Scientist: The target is a type II toxin-antitoxin system RelE/ParE family toxin from Methanobrevibacter.

Target sequence: MIIKIYASCPNKIRNESQLNAVLQEILGDSIIEWIYEKDFFKSLKKLDKSVLSQLLKKIKQIFLNPDVGKHLSANRKGQQEVYVADSFRLYYSFCKKENRIEFLEFSHKKHQ

Starting nanobody, numbered sequentially along the chain: QVQLVESGGGSVQAGGSLRLSCAASGNTDDIKQMGWFRQAPGKEREGVAALQTVEKLTYYADSVKGRFTVSLDNAKNTVYLQMNSLKPEDTALYYCAADDRYFRRVTGNPNLYKYWGQGTQVTVSA

This is the structural model for those sequences.
């Protein structure tokens, strides 16, 4: 049963402290370290609740299985991609040696 | 781009104190982590003390806990390292470092810091 995400999701992310608190709540005591780029945070400020809720659910799924994403090549080698809300992509990397996830980018796909 | 300039190094006898300063300039609003690292001759660079600029979280190496204190003056974009009860083993080149990513935990891992100062020498004589 995965009802905690719905009860925890704010209407909007307004600042980094709020994002950090939300991520700490949904990821709890996970042993996987996480970091994020500032552009990842900025992209979340513009999301409505529906997209934000789906993103947070996807992030939790990634922490249960970090290799769930599509492995990318070329300029994004070492990164993975998952879809969110049909139209968005979350890019992240997983360093297995350091047991660490980095949230790189969250963006709307263009003209697809 | 962030530039970091350390100051306050020098020589002191064991049991003494020094205060290091690191002034940041450039895109300082982007800084999320700042800290101090050191490298003694023939050894790898190691984390000493660090803090997160958004939350009051800190990291200290076990070898310096209770003796060293890291602090931040946001108005001056300056991080300090107060070093008390210095030992000869603290002799090293001390570096200021910073990163513009948010980390779940404040880290002493030098590979996770993008910006580095040139270093300031601390020498502790017996």
């Amino acid at each position: 049963m995965i009802i905690k995400i719905y009860a925890s999701c704010p209407n909007k992310i307004r600042n980094e402290s709020q994002l950090n608190a939300v991520l700490q709540e949904i990821l709890g005591d996970s042993i996987i370290e996480w970091i994020y780029e500032k552009d990842f945070f900025k992209s979340l400020k513009k999301l409505d609740k529906s997209v934000l809720s789906q993103l947070l659910k996807k992030i939790k799924q990634i922490f249960l299985n970090p290799d769930v994403g599509k492995h990318l090549s070329a300029n994004r080698k070492g990164q993975q991609e998952v879809y969110v809300a049909d139209s968005f992509r979350l890019y992240y990397s997983f360093c297995k040696k350091e047991n660490r996830i980095e949230f790189l980018e969250f963006s709307h796909k263009k003209h697809q | 781009q962030v530039q970091l300039v350390e100051s306050g190094g020098g020589s002191v006898q064991a049991g003494g104190s020094l205060r290091l300063s690191c002034a940041a300039s450039g895109n300082t609003d982007d800084i999320k982590q700042m800290g101090w690292f050191r490298q003694a001759p023939g050894k790898e660079r190691e984390g000493v003390a660090a803090l997160q600029t958004v939350e009051k979280l800190t990291y200290y190496a076990d070898s310096v806990k209770g003796r060293f204190t890291v602090s931040l003056d946001n108005a001056k974009n300056t991080v300090y390292l107060q070093m008390n009860s210095l030992k000869p083993e603290d002799t090293a080149l001390y570096y200021c470092a910073a990163d513009d990513r948010y980390f779940r935990r404040v880290t002493g891992n030098p590979n996770l810091y993008k910006y580095w100062g040139q270093g300031t020498q601390v020498t502790v004589s017996a």

All structures and effects here are computed predictions, with no experimental confirmation.

The first round swaps R to I at position 101, in CDR3. What happens?

Colleague: It is predicted to be very damaging. Binder R101 lies against target I35 and E37 and forms a salt bridge with target E102. Isoleucine cannot pair charges, which may be why the variant has no reliable placement.

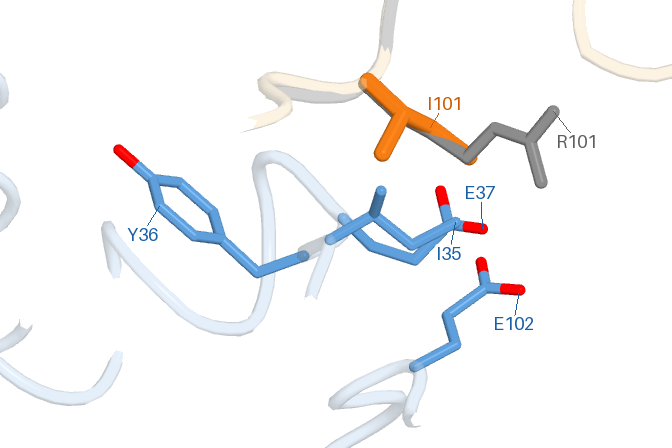
R to I at position 101, overlaid on the earlier pose near target I35, E37 and E102, with the old side chain gray, the new orange and target residues blue. In every panel, a dashed line is a polar contact in that particular model; only those that persist from model to model count as bonds in the text.

Scientist: What about D to S at position 100?

Colleague: Computed binding goes up, making this the incumbent. Serine has no stable contact, but probably relieves repulsion from target E37. Binder Y102 gains a hydrogen bond to target E16, while binder K32 loses its salt bridge there.

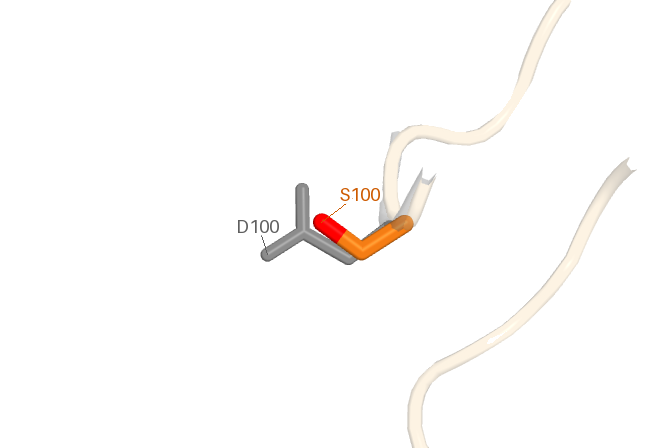
D to S at position 100, with no target residue near enough to draw.

Scientist: With S100 in place, R to K at position 104?

Colleague: The modelled interface deteriorates sharply. Arginine hydrogen-bonds to target Q24 and the backbone of target S30 and I32. Lysine keeps the charge but lacks the branched head, which may matter in this background; its pose is uncertain.

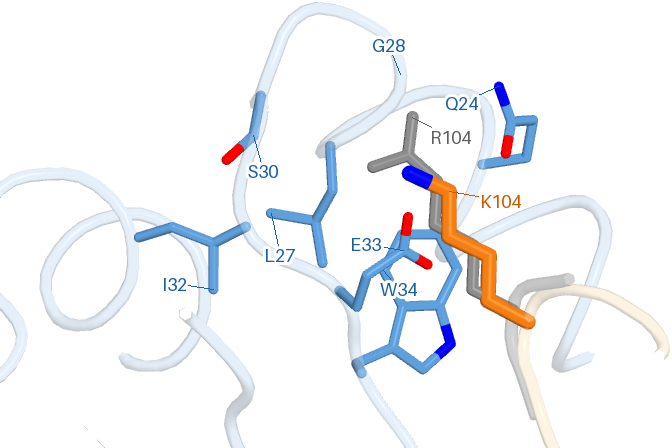
R to K at position 104, near target Q24, S30, I32 and W34.

Scientist: Y to E at position 102, R to Y at 104 and R to G at 105?

Colleague: Computed binding goes far down, with no dependable pose. Binder Y102 had hydrogen-bonded to target E16, and binder R105 had paired with target E33. A more negative loop plausibly suits this acidic surface poorly, though no swap is isolated.

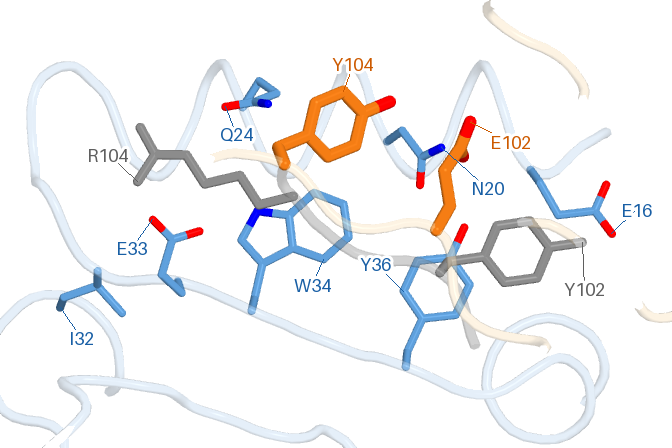
R to Y at position 104 and Y to E at 102, overlaid on the earlier pose near target E16, W34 and Y36.

Scientist: L to N at position 112, further along CDR3?

Colleague: That is predicted to diminish binding greatly, and the complex cannot be placed with confidence. Leucine rests against target R100. Asparagine may fail because it offers neither a nonpolar surface nor an opposite charge.

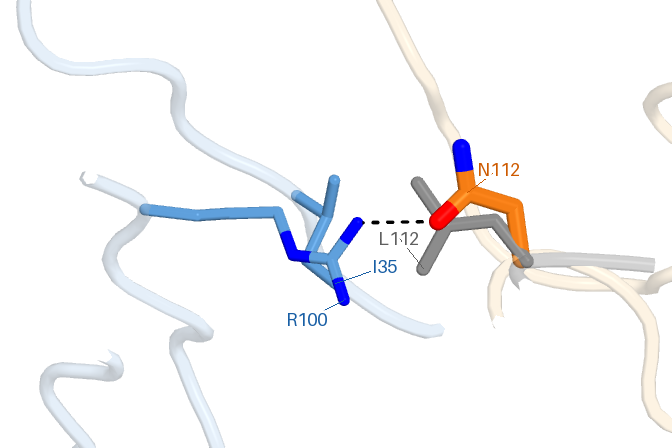
L to N at position 112, near target I35 and R100.

Scientist: V to I at position 54 in CDR2, Y to V at 102 and K to R at 114?

Colleague: The modelled interface improves, and all three carry forward. Binder I54 reaches target E16 and S17, and binder R114 pairs with target E37, where neither predecessor held a contact. Binder V102 keeps the backbone hydrogen bond to target Y36, and binder K32 regains its salt bridge. The credit cannot be divided.

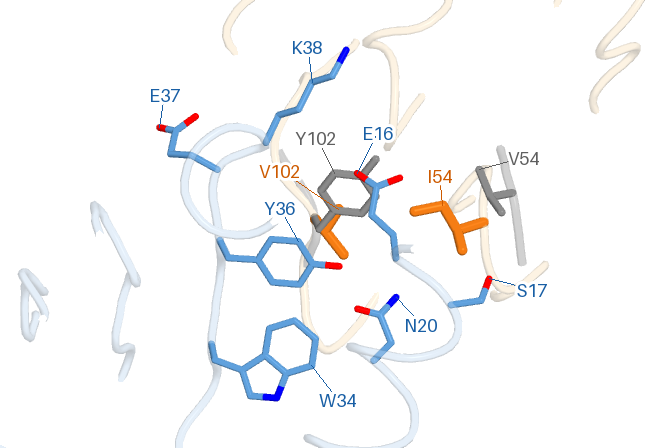
Y to V at position 102 and V to I at 54, near target E16, S17, W34 and Y36.

Scientist: D to E at position 30 in CDR1, I to D at 54 and R to L at 101?

Colleague: They are predicted to be highly damaging, leaving no trustworthy pose. Leucine cannot bridge to target E102, and aspartate would put negative charge beside target E16. Either could contribute.

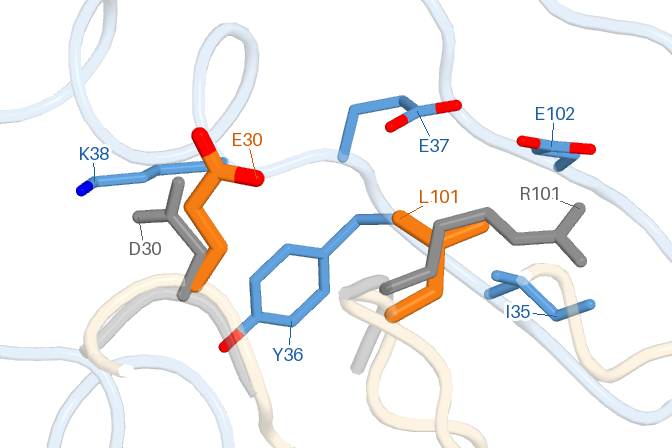
R to L at position 101 and D to E at 30, overlaid on the earlier pose near target E37, K38 and E102.

Scientist: R to W at position 101, F to W at 103 and N to K at 109?

Colleague: Computed binding goes down steeply. Binder W101 touches more of the target, binder W103 still meets target I35, and binder K109 pairs with target E98. Apparently these do not compensate for the lost salt bridge to target E102, although added bulk may also hurt.

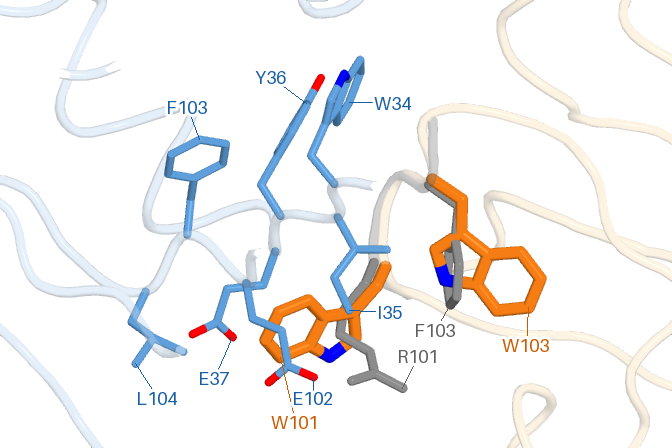
R to W at position 101 and F to W at 103, near target I35, E37 and E102.

Scientist: R to H at position 101, alone?

Colleague: The modelled interface deteriorates badly. Histidine hydrogen-bonds to target E37 and E102, but the salt bridge is gone, and binder I54 leaves target S17. Since histidine is shorter and mostly neutral, this suggests that charge and reach matter here.

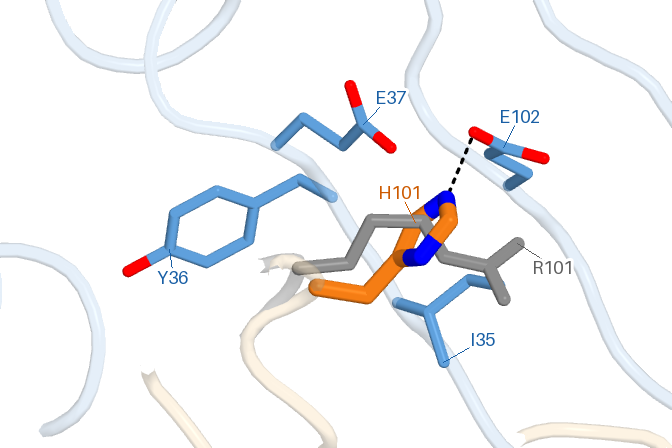
R to H at position 101, near target I35, Y36, E37 and E102.

Scientist: D to E at position 30, R to Y at 101 and N to Y at 109?

Colleague: This round is predicted to diminish binding severely, and its geometry is unresolved. Binder D30 had paired with target K38, while binder N109 only grazed target E98. Losing the arginine is again a likely cause.

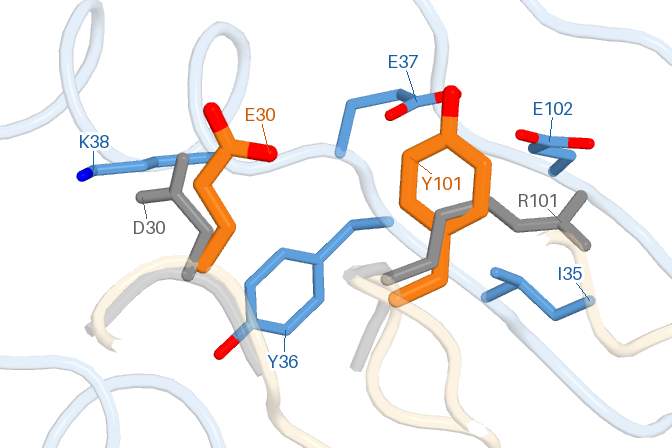
R to Y at position 101 and D to E at 30, overlaid on the earlier pose near target E37, K38 and E102.

Scientist: I to H at position 54, R to I at 101, R to N at 105 and R to H at 114?

Colleague: Computed binding goes far down, without a credible pose. The replaced arginines had paired with target E102, E33 and E37, so the loop probably loses much of its electrostatic attraction.

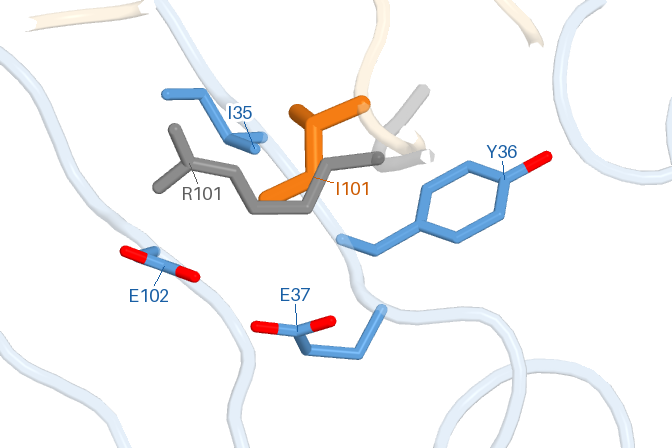
R to I at position 101, overlaid on the earlier pose near target I35, E37 and E102.

Scientist: K to S at position 32, R to K at 104, R to Y at 105 and L to D at 112?

Colleague: The set is predicted to be advantageous and becomes the incumbent. Binder D112 turns the contact with target R100 into a salt bridge. In CDR1, position 32 trades its bridge to target E16 for a hydrogen bond to target K38. Binder Y105 touches target E33 without pairing charges, and binder K104 keeps the backbone bond to target W34 but loses arginine's other hydrogen bonds. That lysine was very damaging alone, so the changed background seems to accommodate it.

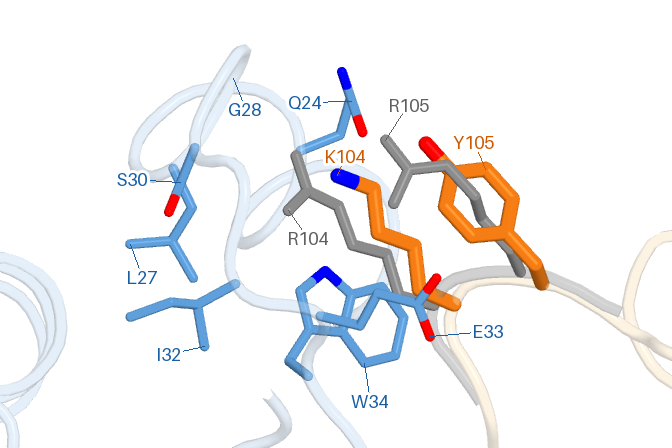
R to K at position 104 and R to Y at 105, near target S30, I32, E33 and W34.

Scientist: D to E at position 30, F to L at 103, Y to F at 105 and R to S at 114?

Colleague: The modelled interface deteriorates markedly. Binder S114 gives up the salt bridge to target E37, and the smaller L103 keeps target I35 but loses target R100. Contacts change little at the other two positions, so these losses are the likelier causes.

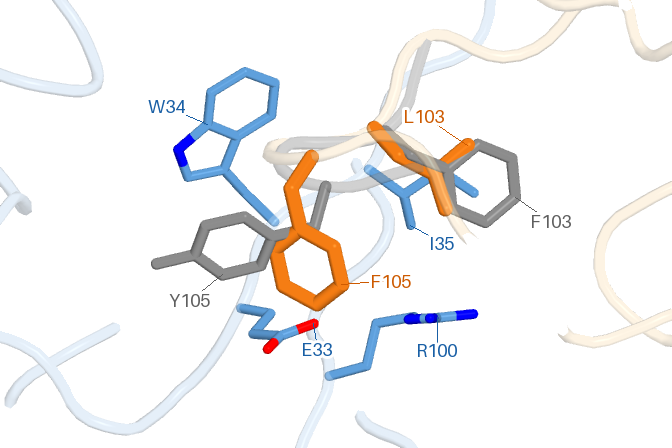
F to L at position 103 and Y to F at 105, near target E33, I35 and R100.

Scientist: D to E at position 30, Q to S at 52 and Y to R at 105?

Colleague: They are predicted to boost binding, and all are kept. Binder E30, being longer, forms a salt bridge with target K42, which aspartate only brushed. Binder R105 restores the bridge to target E33, while S52 in CDR2 drops a faint contact with target N20. The charge pairs plausibly explain the gain.

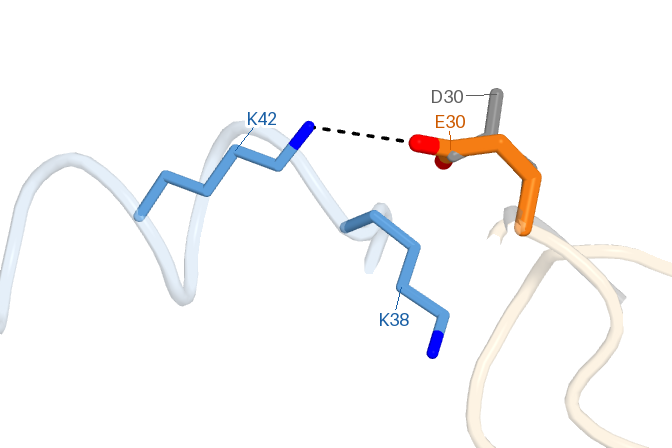
D to E at position 30, near target K38 and K42.

Scientist: I to N at position 54?

Colleague: Computed binding goes down. Isoleucine leans on target E16, whereas asparagine holds no lasting contact. A nonpolar side chain probably fits better against the glutamate's carbon stem.

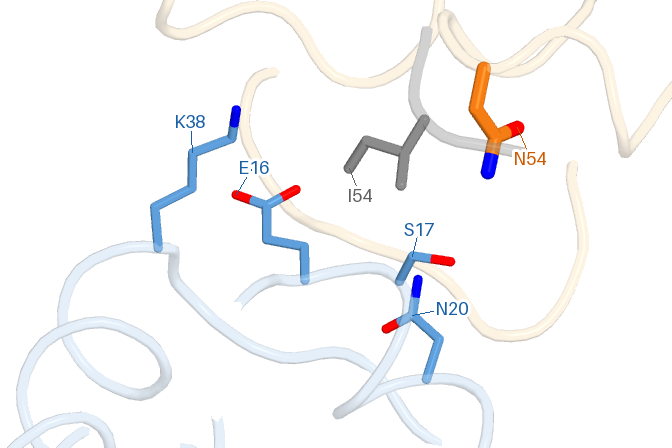
I to N at position 54, near target E16, S17 and N20.

Scientist: E to T at position 55, R to Y at 101, V to I at 102 and R to K at 105?

Colleague: They are predicted to be strongly damaging, and no convincing pose emerges. Binder E55 had hydrogen-bonded to target N20, which threonine may not reach, but removing binder R101 could be explanation enough.

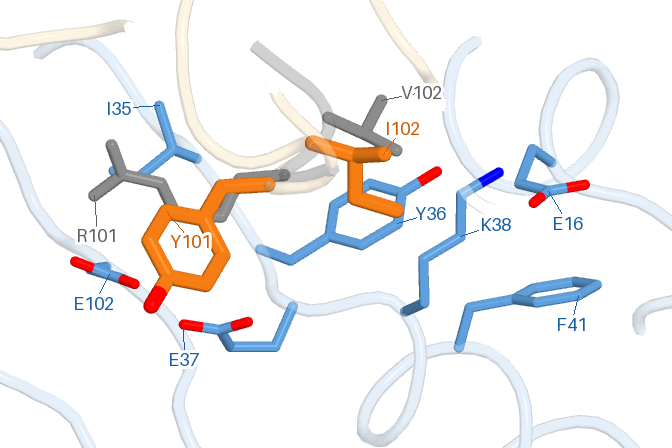
R to Y at position 101 and V to I at 102, overlaid on the earlier pose near target Y36, E37 and E102.

Scientist: I to Y at position 31, V to Y at 102 and K to M at 104?

Colleague: The modelled interface deteriorates. Binder Y31 loses a light touch on target K38, while binder Y102 and M104 keep their backbone bonds and add packing. The contacts do not clearly explain the decline, though losing positive charge near target E33 might.

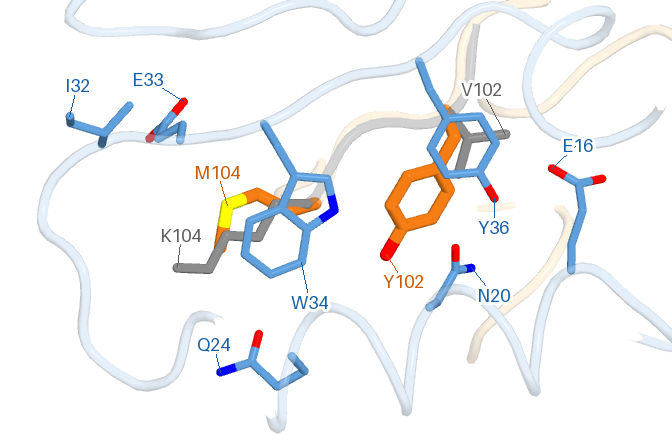
V to Y at position 102 and K to M at 104, near target N20, E33, W34 and Y36.

Scientist: E to Q at position 30, I to Y at 54 and R to K at 105?

Colleague: That is predicted to diminish binding substantially. Binder Y54 still meets target E16, and binder K105 still pairs with target E33, though with less packing. In CDR1, neutral Q30 loses the bridge to target K42, and S32 loses its hydrogen bond to target K38 as D29 gains one through the backbone. That rearrangement may contribute.

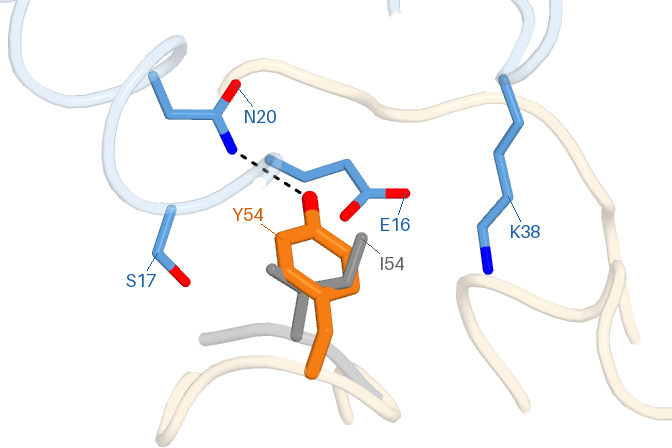
I to Y at position 54, near target E16, S17 and N20.

Scientist: Which design is best overall?

Colleague: The incumbent from round fourteen, predicted to bind far better than the start: QVQLVESGGGSVQAGGSLRLSCAASGNTDEISQMGWFRQAPGKEREGVAALSTIEKLTYYADSVKGRFTVSLDNAKNTVYLQMNSLKPEDTALYYCAADSRVFKRVTGNPNDYRYWGQGTQVTVSA

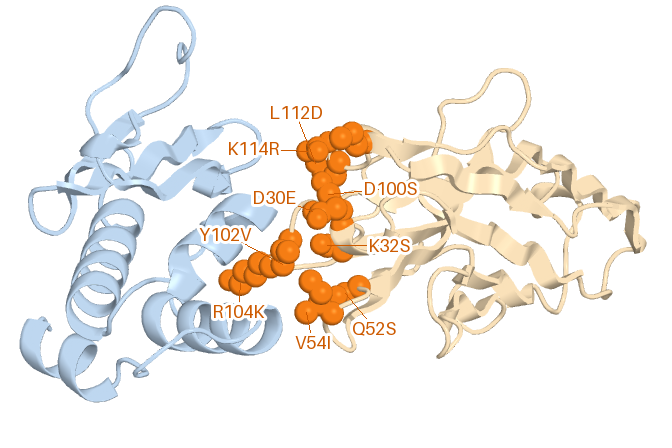
The final complex, with the target pale blue, the binder pale orange and side chains that differ from the start as orange spheres.

Scientist: What does this target want from a binder?

Colleague: The predictions favor a CDR3 running along the target strand, with binder positions 102 and 104 bonding backbone to backbone with target Y36 and W34, and an aromatic F103 against target I35. Side chains at 102 and 104 can vary, depending on the background.

Around that core, they favor matched charges: binder arginines at 101, 105 and 114 facing target E102, E33 and E37, and binder E30 and D112 facing target K42 and R100. Nonpolar I54, neutral S100 and hydrogen-bonding S32 and E55 complete the binder's side, although many of these choices were judged only in combination.

They disfavor aspartate at binder position 100, asparagine at 54 or 112 and, most consistently, replacing R101. Every variant lacking that arginine has far weaker computed binding, even when its replacement makes more contacts.